Target, a SpoIIAA-like protein from Eubacteriales: MRDAQNNVIIRESFSMAFQGGEIWFCQLDALYEEKELVMEKFHKDMDSIRRPSATGLVGINLNQTAVDREMAAEIANRLIEFEKLRRVVFVGVNRKIKHVIKKQLSHSGKTIGFLYTFIEDFEKAKLWLVGKQ

Starting nanobody: EVQLVESGGGLVQPGGSLTLSCAASGFNVRFWLMAWYRQAPGKKRELVAGIDVWGTTYYDDSVKGRFTISRDNAKNSVYLQMNSLRAEDTAVYYCARARWNNFDEALGVWGQGTLVTVSS

Predicted structure:
């Protein structure tokens, strides 16, 4: 929290130890229609994990956040550019946005180096990030 | 693939004007902090102007009131309008995706640059 002007609580992204791995979650949830904020926060957060020692197990939480097709494509593009990803889970994307992300990740013969999936339950998302190595 | 291509540089007299263009591909300029930098011979590369996702602009003090950064999301392009040019504006100008918390560092995506020479 700390954005009193917009009535939006901005939740910090975090890392945690979980079942023998370190996972990182990009918290973009509950941003409703604040699309510029979503994209600014996403890019800033992805910058914060570019260090060589950063985990490759990433969750992207978009629950209760409006995402349009251009935003979805750009999120996917950024992940394609990101080195050393191993697994990515998306939480809180609808069917239309899921399709856009899938299409963008398979775009133009670019081979991605990570597995990805879509899971709504946060605890199951954590388990997937560490359990299917 | 991510690319930035600058154009519009050239030779101009002091007091003249130029418009620089930066065409982006492989990403959407709408969702990035975009910036122009310049590097004069024998000097470090320095930030000239920036524009964020809200359209808020930033200018180095040396160019305020003379230069204007803008963005055209439909053309996926960024521009630098340079007016009242001076000899000290002579440099290679680069378009870049800027780092969100430090305009002095780019995120490693640069164009090849376009030369601006201001000479009488």
């Amino acid at each position: 929290m700390r954005d009193a002007q917009n009535n939006v609580i901005i939740r910090e992204s975090f890392s945690m130890a979980f079942q023998g791995g370190e996972i990182w979650f990009c918290q973009l949830d509950a941003l409703y229609e604040e699309k510029e904020l979503v994209m600014e926060k996403f890019h800033k957060d992805m910058d914060s994990i570019r260090r060589p020692s950063a985990t490759g197990l990433v969750g992207i939480n978009l629950n209760q956040t409006a995402v349009d097709r251009e935003m979805a494509a750009e999120i996917a593009n950024r992940l394609i550019e990101f080195e050393k990803l191993r697994r990515v889970v998306f939480v809180g994307v609808n069917r239309k946005i899921k399709h856009v992300i899938k299409k963008q990740l398979s775009h133009s013969g670019k081979t991605i180096g990570f597995l990805y999936t879509f899971i709504e339950d946060f605890e199951k998302a954590k388990l997937w990030l560490v359990g299917k190595q | 693939e991510v690319q930035l291509v600058e154009s519009g540089g050239g030779l101009v007299q002091p007091g003249g004007s130029l418009t620089l263009s930066c065409a982006a591909s492989g990403f959407n300029v709408r969702f990035w902090l975009m910036a122009w930098y310049r590097q004069a011979p024998g000097k470090k590369r320095e930030l000239v102007a920036g524009i964020d996702v809200w359209g808020t602009t930033y200018y180095d003090d040396s160019v305020k009131g003379r230069f204007t950064i803008s963005r055209d999301n439909a053309k996926n392009s960024v521009y630098l309008q340079m007016n009242s040019l001076r000899a000290e504006d002579t440099a290679v100008y680069y378009c870049a995706r800027a780092r969100w918390n430090n305009f002095d560092e780019a995120l490693g995506v640069w164009g090849q640059g376009t030369l601006v020479t201001v000479s009488s």

The site was mostly helical and rich in acidic residues, including the target's Glu36, Glu40, Glu70, Glu74 and Glu81, with Leu37, Met39, His43 and Met71 offering surfaces for packing. Numbering runs sequentially along each chain and follows no antibody scheme.

All structures and outcomes were computed, and none was confirmed by experiment. Each step changed the reference, meaning the best design so far, and was compared with it.

## Step 1: Phe31

Isoleucine was put in place of Phe31 in CDR1. The ring had rested against the target's Met39, Glu70, Met71 and Glu74, while the backbone hydrogen-bonded to His43. The change was predicted to impair binding severely. No reliable pose emerged, but a smaller, branched side chain probably could not cover this patch.

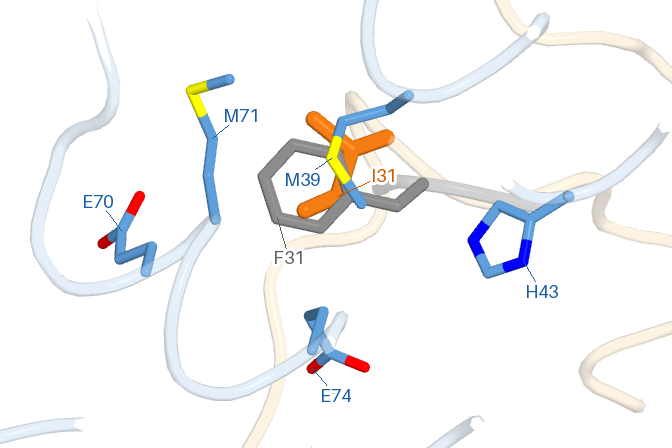
Isoleucine (orange) in place of Phe31 (gray), with target Met39, His43, Glu70, Met71 and Glu74 (blue). These views use one predicted model apiece and draw its polar contacts as dashes; the text counts only contacts that most of the models share.

## Step 2: Arg97

Asparagine stood in place of Arg97, a CDR3 residue that formed a salt bridge with target Glu81. A weaker binder was expected. The complex could not be modelled confidently, though losing the charge pair is a plausible cause.

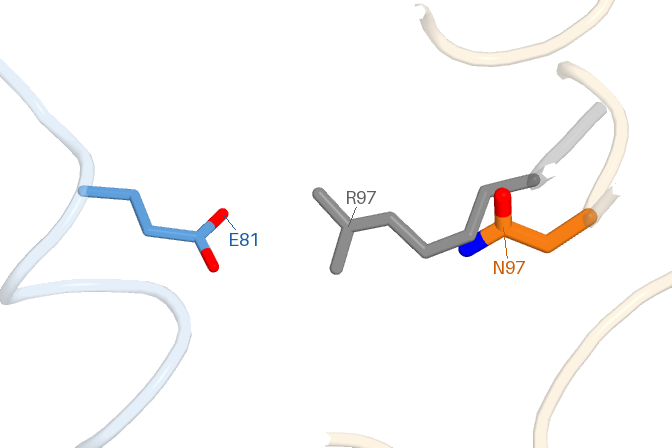
Asparagine in place of Arg97, with target Glu81.

## Step 3: Trp32

Histidine was tried in place of CDR1's Trp32, which lay against target His43 and Arg78 and hydrogen-bonded to Glu74. Predicted binding was about the same, and tryptophan stayed. Histidine kept the His43 and Glu74 interactions, suggesting that the lost Arg78 contact mattered little.

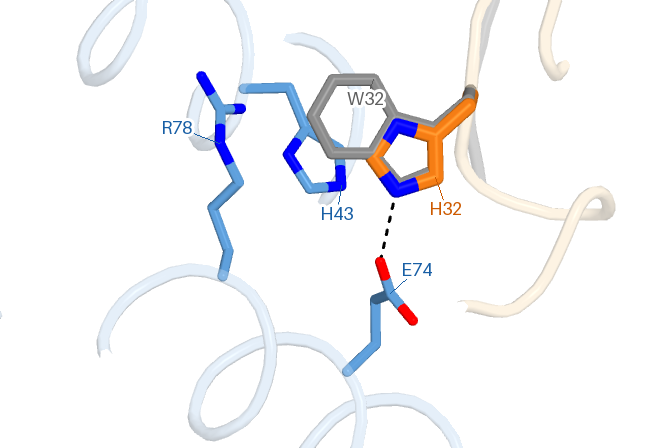
Histidine in place of Trp32, with target His43, Glu74 and Arg78.

## Step 4: Trp100

In CDR3, threonine went in place of Trp100, which leaned on target Glu40 and Lys44. Affinity was expected to remain similar, so the reference stood. Threonine only grazed target Asp47, while the binder's Trp54 gained contact with target Arg2. A large ring seemed dispensable here.

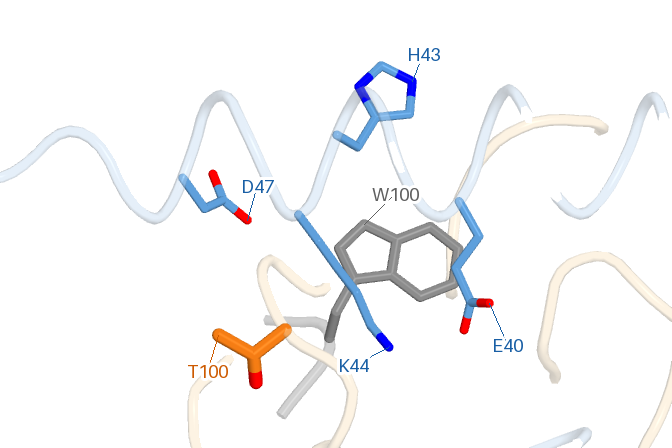
Threonine in place of Trp100, with target Glu40, His43, Lys44 and Asp47.

## Step 5: Trp100

Lysine in place of Trp100 altered the same contact with target Glu40 and Lys44. This was predicted to impair binding, and left the pose uncertain. Since threonine was tolerated, the likelier cause was the added positive charge near target Lys44.

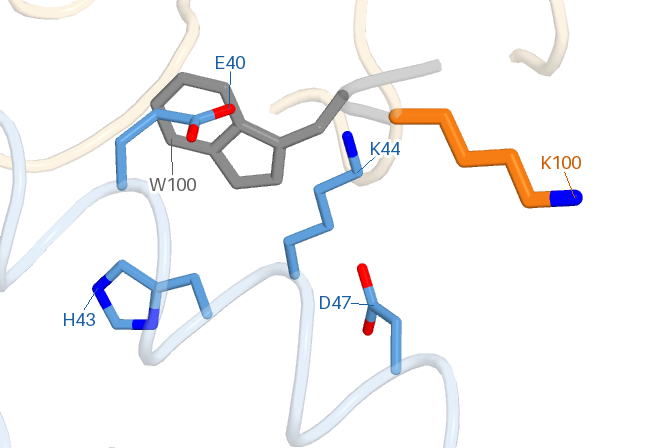
Lysine in place of Trp100, with target Glu40, His43, Lys44 and Asp47.

## Step 6: Phe31

Threonine was put in place of Phe31, the ring covering target Met39 and Met71. The variant was expected to be a far weaker binder. Like isoleucine, threonine gave no dependable pose, consistent with a need for a broad aromatic surface.

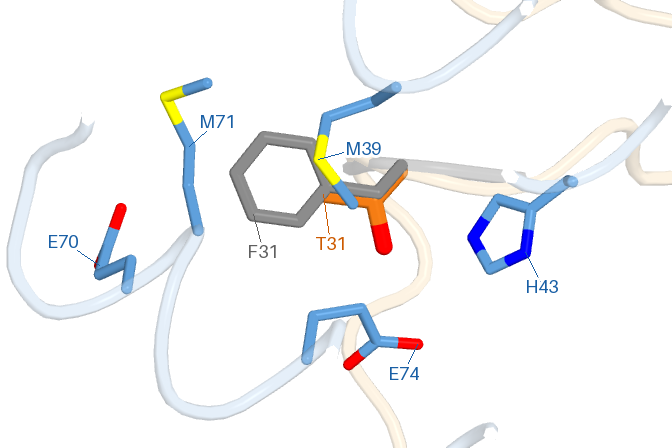
Threonine in place of Phe31, laid onto the earlier pose, with target Met39, His43, Glu70, Met71 and Glu74.

## Step 7: Arg99

Glycine went in place of CDR3's Arg99, which only brushed target Asp47. The change was predicted to improve binding and entered the reference.

Glycine also scarcely reached Asp47. Target His43 gained a hydrogen bond from the binder's Trp32 and lost the one from Phe31, and the binder's Arg97 now lay near the like charges of target Arg50 and Arg78. These contacts do not clearly explain the gain; glycine may have let the loop settle more easily.

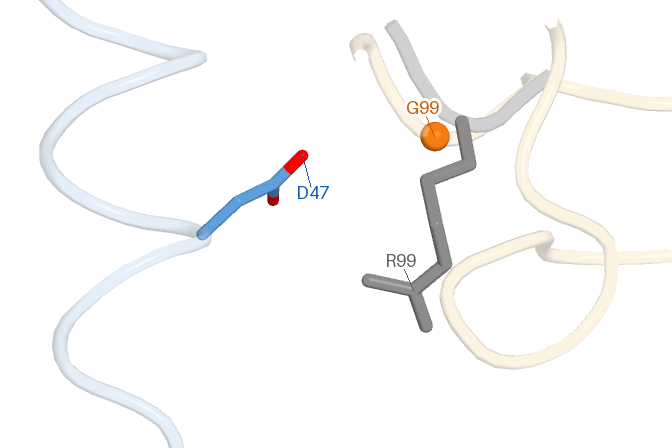
Glycine in place of Arg99, with target Asp47.

## Step 8: Trp32 and Trp100

Glutamine in place of Trp32 came with tyrosine in place of Trp100. Trp32 had engaged target His43, Glu74 and Arg78, and Trp100 now touched target Glu40, His43 and Lys44, with a backbone hydrogen bond to Asp47. Together the changes were expected to reduce affinity sharply.

The hydrogen bonds survived, but packing against Arg78 and Glu40 disappeared. Histidine had shed the Arg78 contact harmlessly, so position 32 may need a ring, although neither change was tested alone.

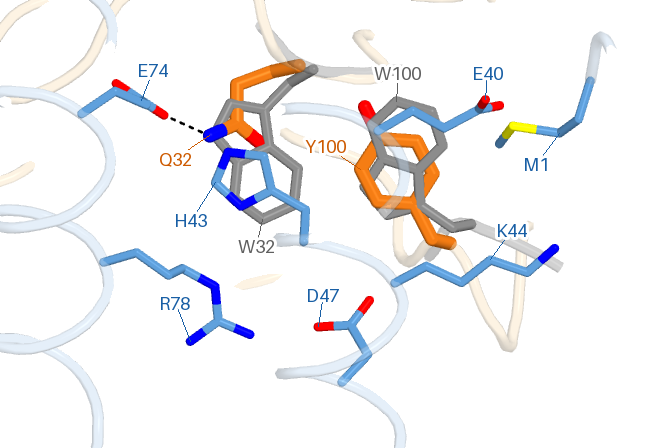
Glutamine in place of Trp32 and tyrosine in place of Trp100, with target Glu40, His43, Lys44, Asp47, Glu74 and Arg78.

## Step 9: Phe31 and Trp100

Tyrosine was put in place of both Phe31, on the target's methionine patch, and Trp100, beside target Glu40, His43 and Lys44. A stronger binder was expected, and both changes were carried forward.

Each tyrosine preserved its predecessor's packing, and Tyr31 regained the backbone hydrogen bond to target His43 as Trp32 lost its own bond there. The binder's Arg30 traded salt bridges with target Asp68 and Glu70 for one with Glu36. Retaining a ring at position 31 probably preserved the fit, but the gain cannot be assigned to either change.

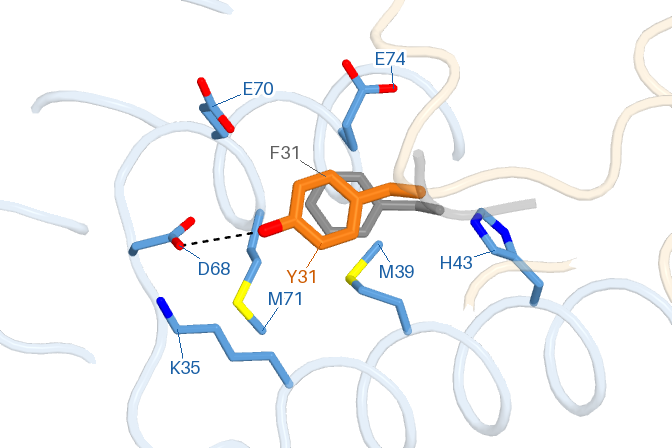
Tyrosine in place of Phe31, with target Met39, His43, Asp68, Glu70, Met71 and Glu74.

## Step 10: Trp54

Threonine stood in place of Trp54, a CDR2 residue that spanned target Arg2, Glu36, Leu37 and Glu40 and hydrogen-bonded to the last. This was predicted to impair binding greatly. Only packing against Glu40 remained, presumably because threonine was too small to reach the rest.

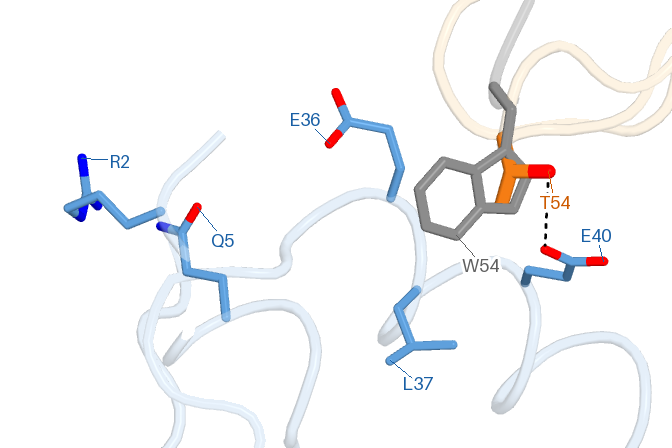
Threonine in place of Trp54, with target Arg2, Gln5, Glu36, Leu37 and Glu40.

## Step 11: Trp54 and Leu107

Glutamine in place of Trp54 was paired with glutamate in place of CDR3's Leu107. The tryptophan had covered the patch around target Leu37, while the leucine lightly touched target Asp47, Arg50 and Arg78. The pair was expected to reduce affinity steeply.

Gln54 hydrogen-bonded to target Glu36 and Glu40, and Glu107 found no lasting partner. Polar bonds apparently could not replace the ring's packing, though the glutamate may have contributed.

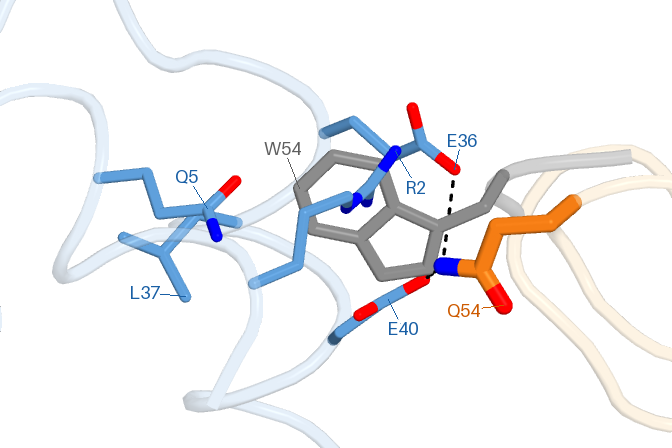
Glutamine in place of Trp54, with target Arg2, Gln5, Glu36, Leu37 and Glu40.

## Step 12: Gly26

Alanine went in place of CDR1's Gly26, which had only faint contact with target Asn77. Expected to enhance affinity, it joined the reference. Ala26 formed a backbone hydrogen bond to Asn77, perhaps because the less flexible residue held the main chain in a suitable position.

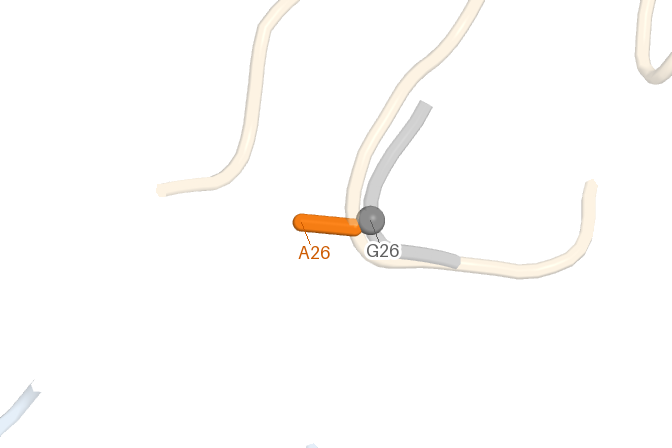
Alanine in place of Gly26, with no target residue close enough to be drawn.

## Step 13: Arg30

Tyrosine was tried in place of CDR1's Arg30, which by now sat near the like charge of target Lys35. A much weaker binder was expected, and no trustworthy pose resulted. That neighbor does not explain the loss, but arginine's earlier salt bridges suggest that its charge suited the surrounding acidic surface.

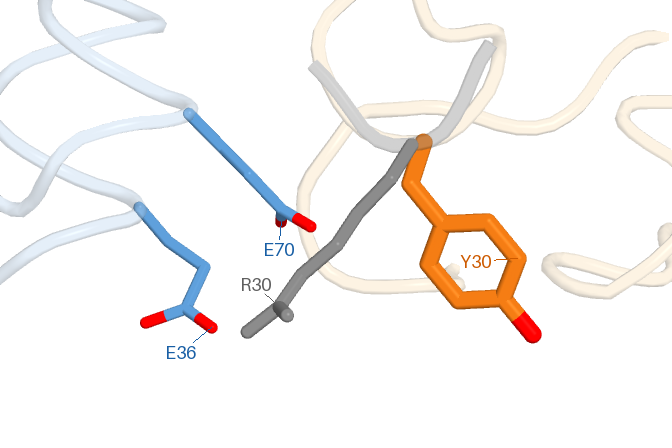
Tyrosine in place of Arg30, laid onto the earlier pose, with target Glu36 and Glu70.

## Step 14: Trp54 and Leu107

Tyrosine in place of Trp54 accompanied glycine in place of Leu107. Trp54 still spanned target Arg2, Glu36, Leu37 and Glu40, and Leu107 now rested on target Asp47 and Arg50. The combination was predicted to impair binding heavily.

Tyr54 reached only Arg2 and Glu36, and Gly107 made no stable contact. Lost packing at either position could have been responsible.

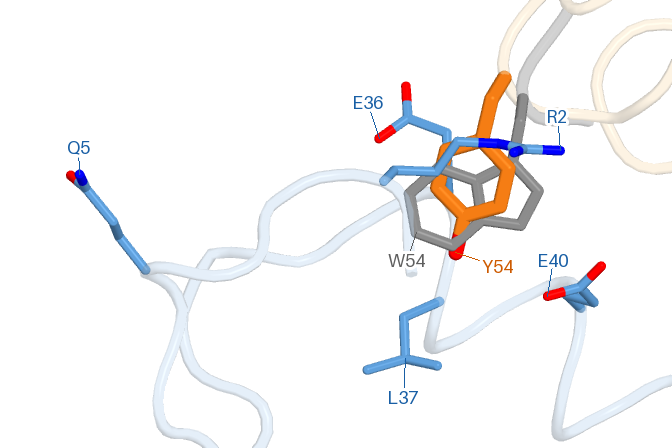
Tyrosine in place of Trp54, with target Arg2, Gln5, Glu36, Leu37 and Glu40.

## Step 15: Trp54

Threonine was again put in place of Trp54, on the patch around target Leu37, now with the binder's Ala26 present. It was expected to reduce affinity greatly. Thr54 touched only target Glu40, which the binder's Val53 no longer contacted, again pointing to a need for tryptophan's breadth.

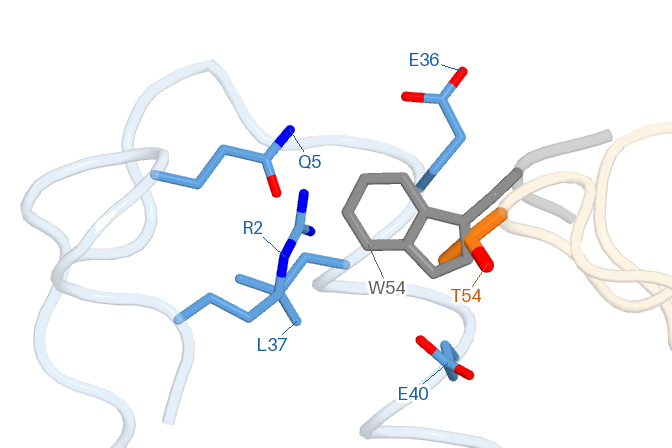
Threonine in place of Trp54, with target Arg2, Gln5, Glu36, Leu37 and Glu40.

## Step 16: Asn28

Glutamine went in place of CDR1's Asn28, which lay against target Glu74 and made a backbone hydrogen bond to it. The variant was expected to be a far weaker binder.

Gln28 kept those interactions and added packing and a hydrogen bond with target Glu70. However, the binder's Tyr31 lost its bond to target His43, and Val53 its contact with target Glu40. The longer side chain may have nudged the loops out of position.

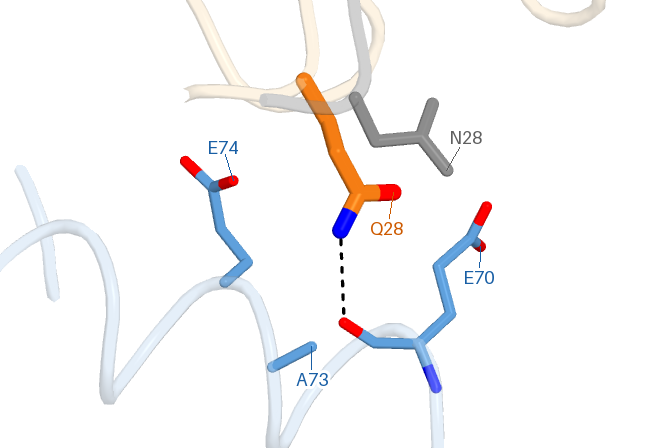
Glutamine in place of Asn28, with target Glu70, Ala73 and Glu74.

## The final reference

The best design came from step 12 and carried Ala26, Tyr31, Gly99 and Tyr100. It was expected to be a far stronger binder than the start, with a confidently modelled interface.

Final nanobody: EVQLVESGGGLVQPGGSLTLSCAASAFNVRYWLMAWYRQAPGKKRELVAGIDVWGTTYYDDSVKGRFTISRDNAKNSVYLQMNSLRAEDTAVYYCARAGYNNFDEALGVWGQGTLVTVSS

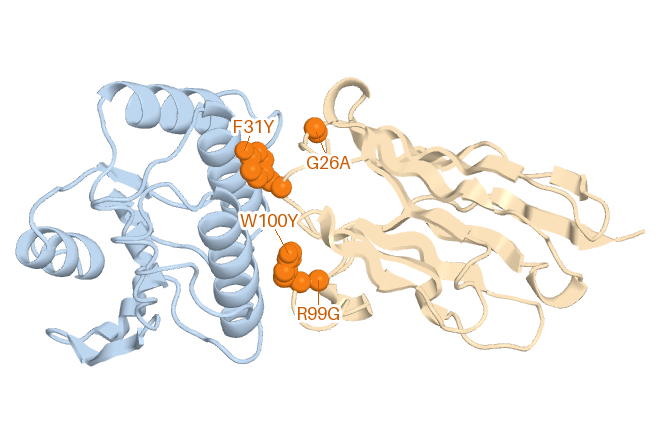
The final complex, with the target pale blue, the binder pale orange and side chains that differ from the start as orange spheres.

The predictions favored two aromatic anchors on the binder: phenylalanine or tyrosine at 31, over target Met39 and Met71, and tryptophan at 54, across target Arg2, Glu36, Leu37 and Glu40. Around them they favored the short asparagine at 28, arginine at 30, a hydrogen-bonding ring at 32, and arginine at 97 to pair with target Glu81. Alanine at 26 and glycine at 99 helped, probably through loop shape, while position 100 accepted tryptophan, threonine or tyrosine. They disfavored smaller, non-aromatic residues at either anchor, a longer side chain at 28, loss of the arginine at 30 or 97, and lysine at 100.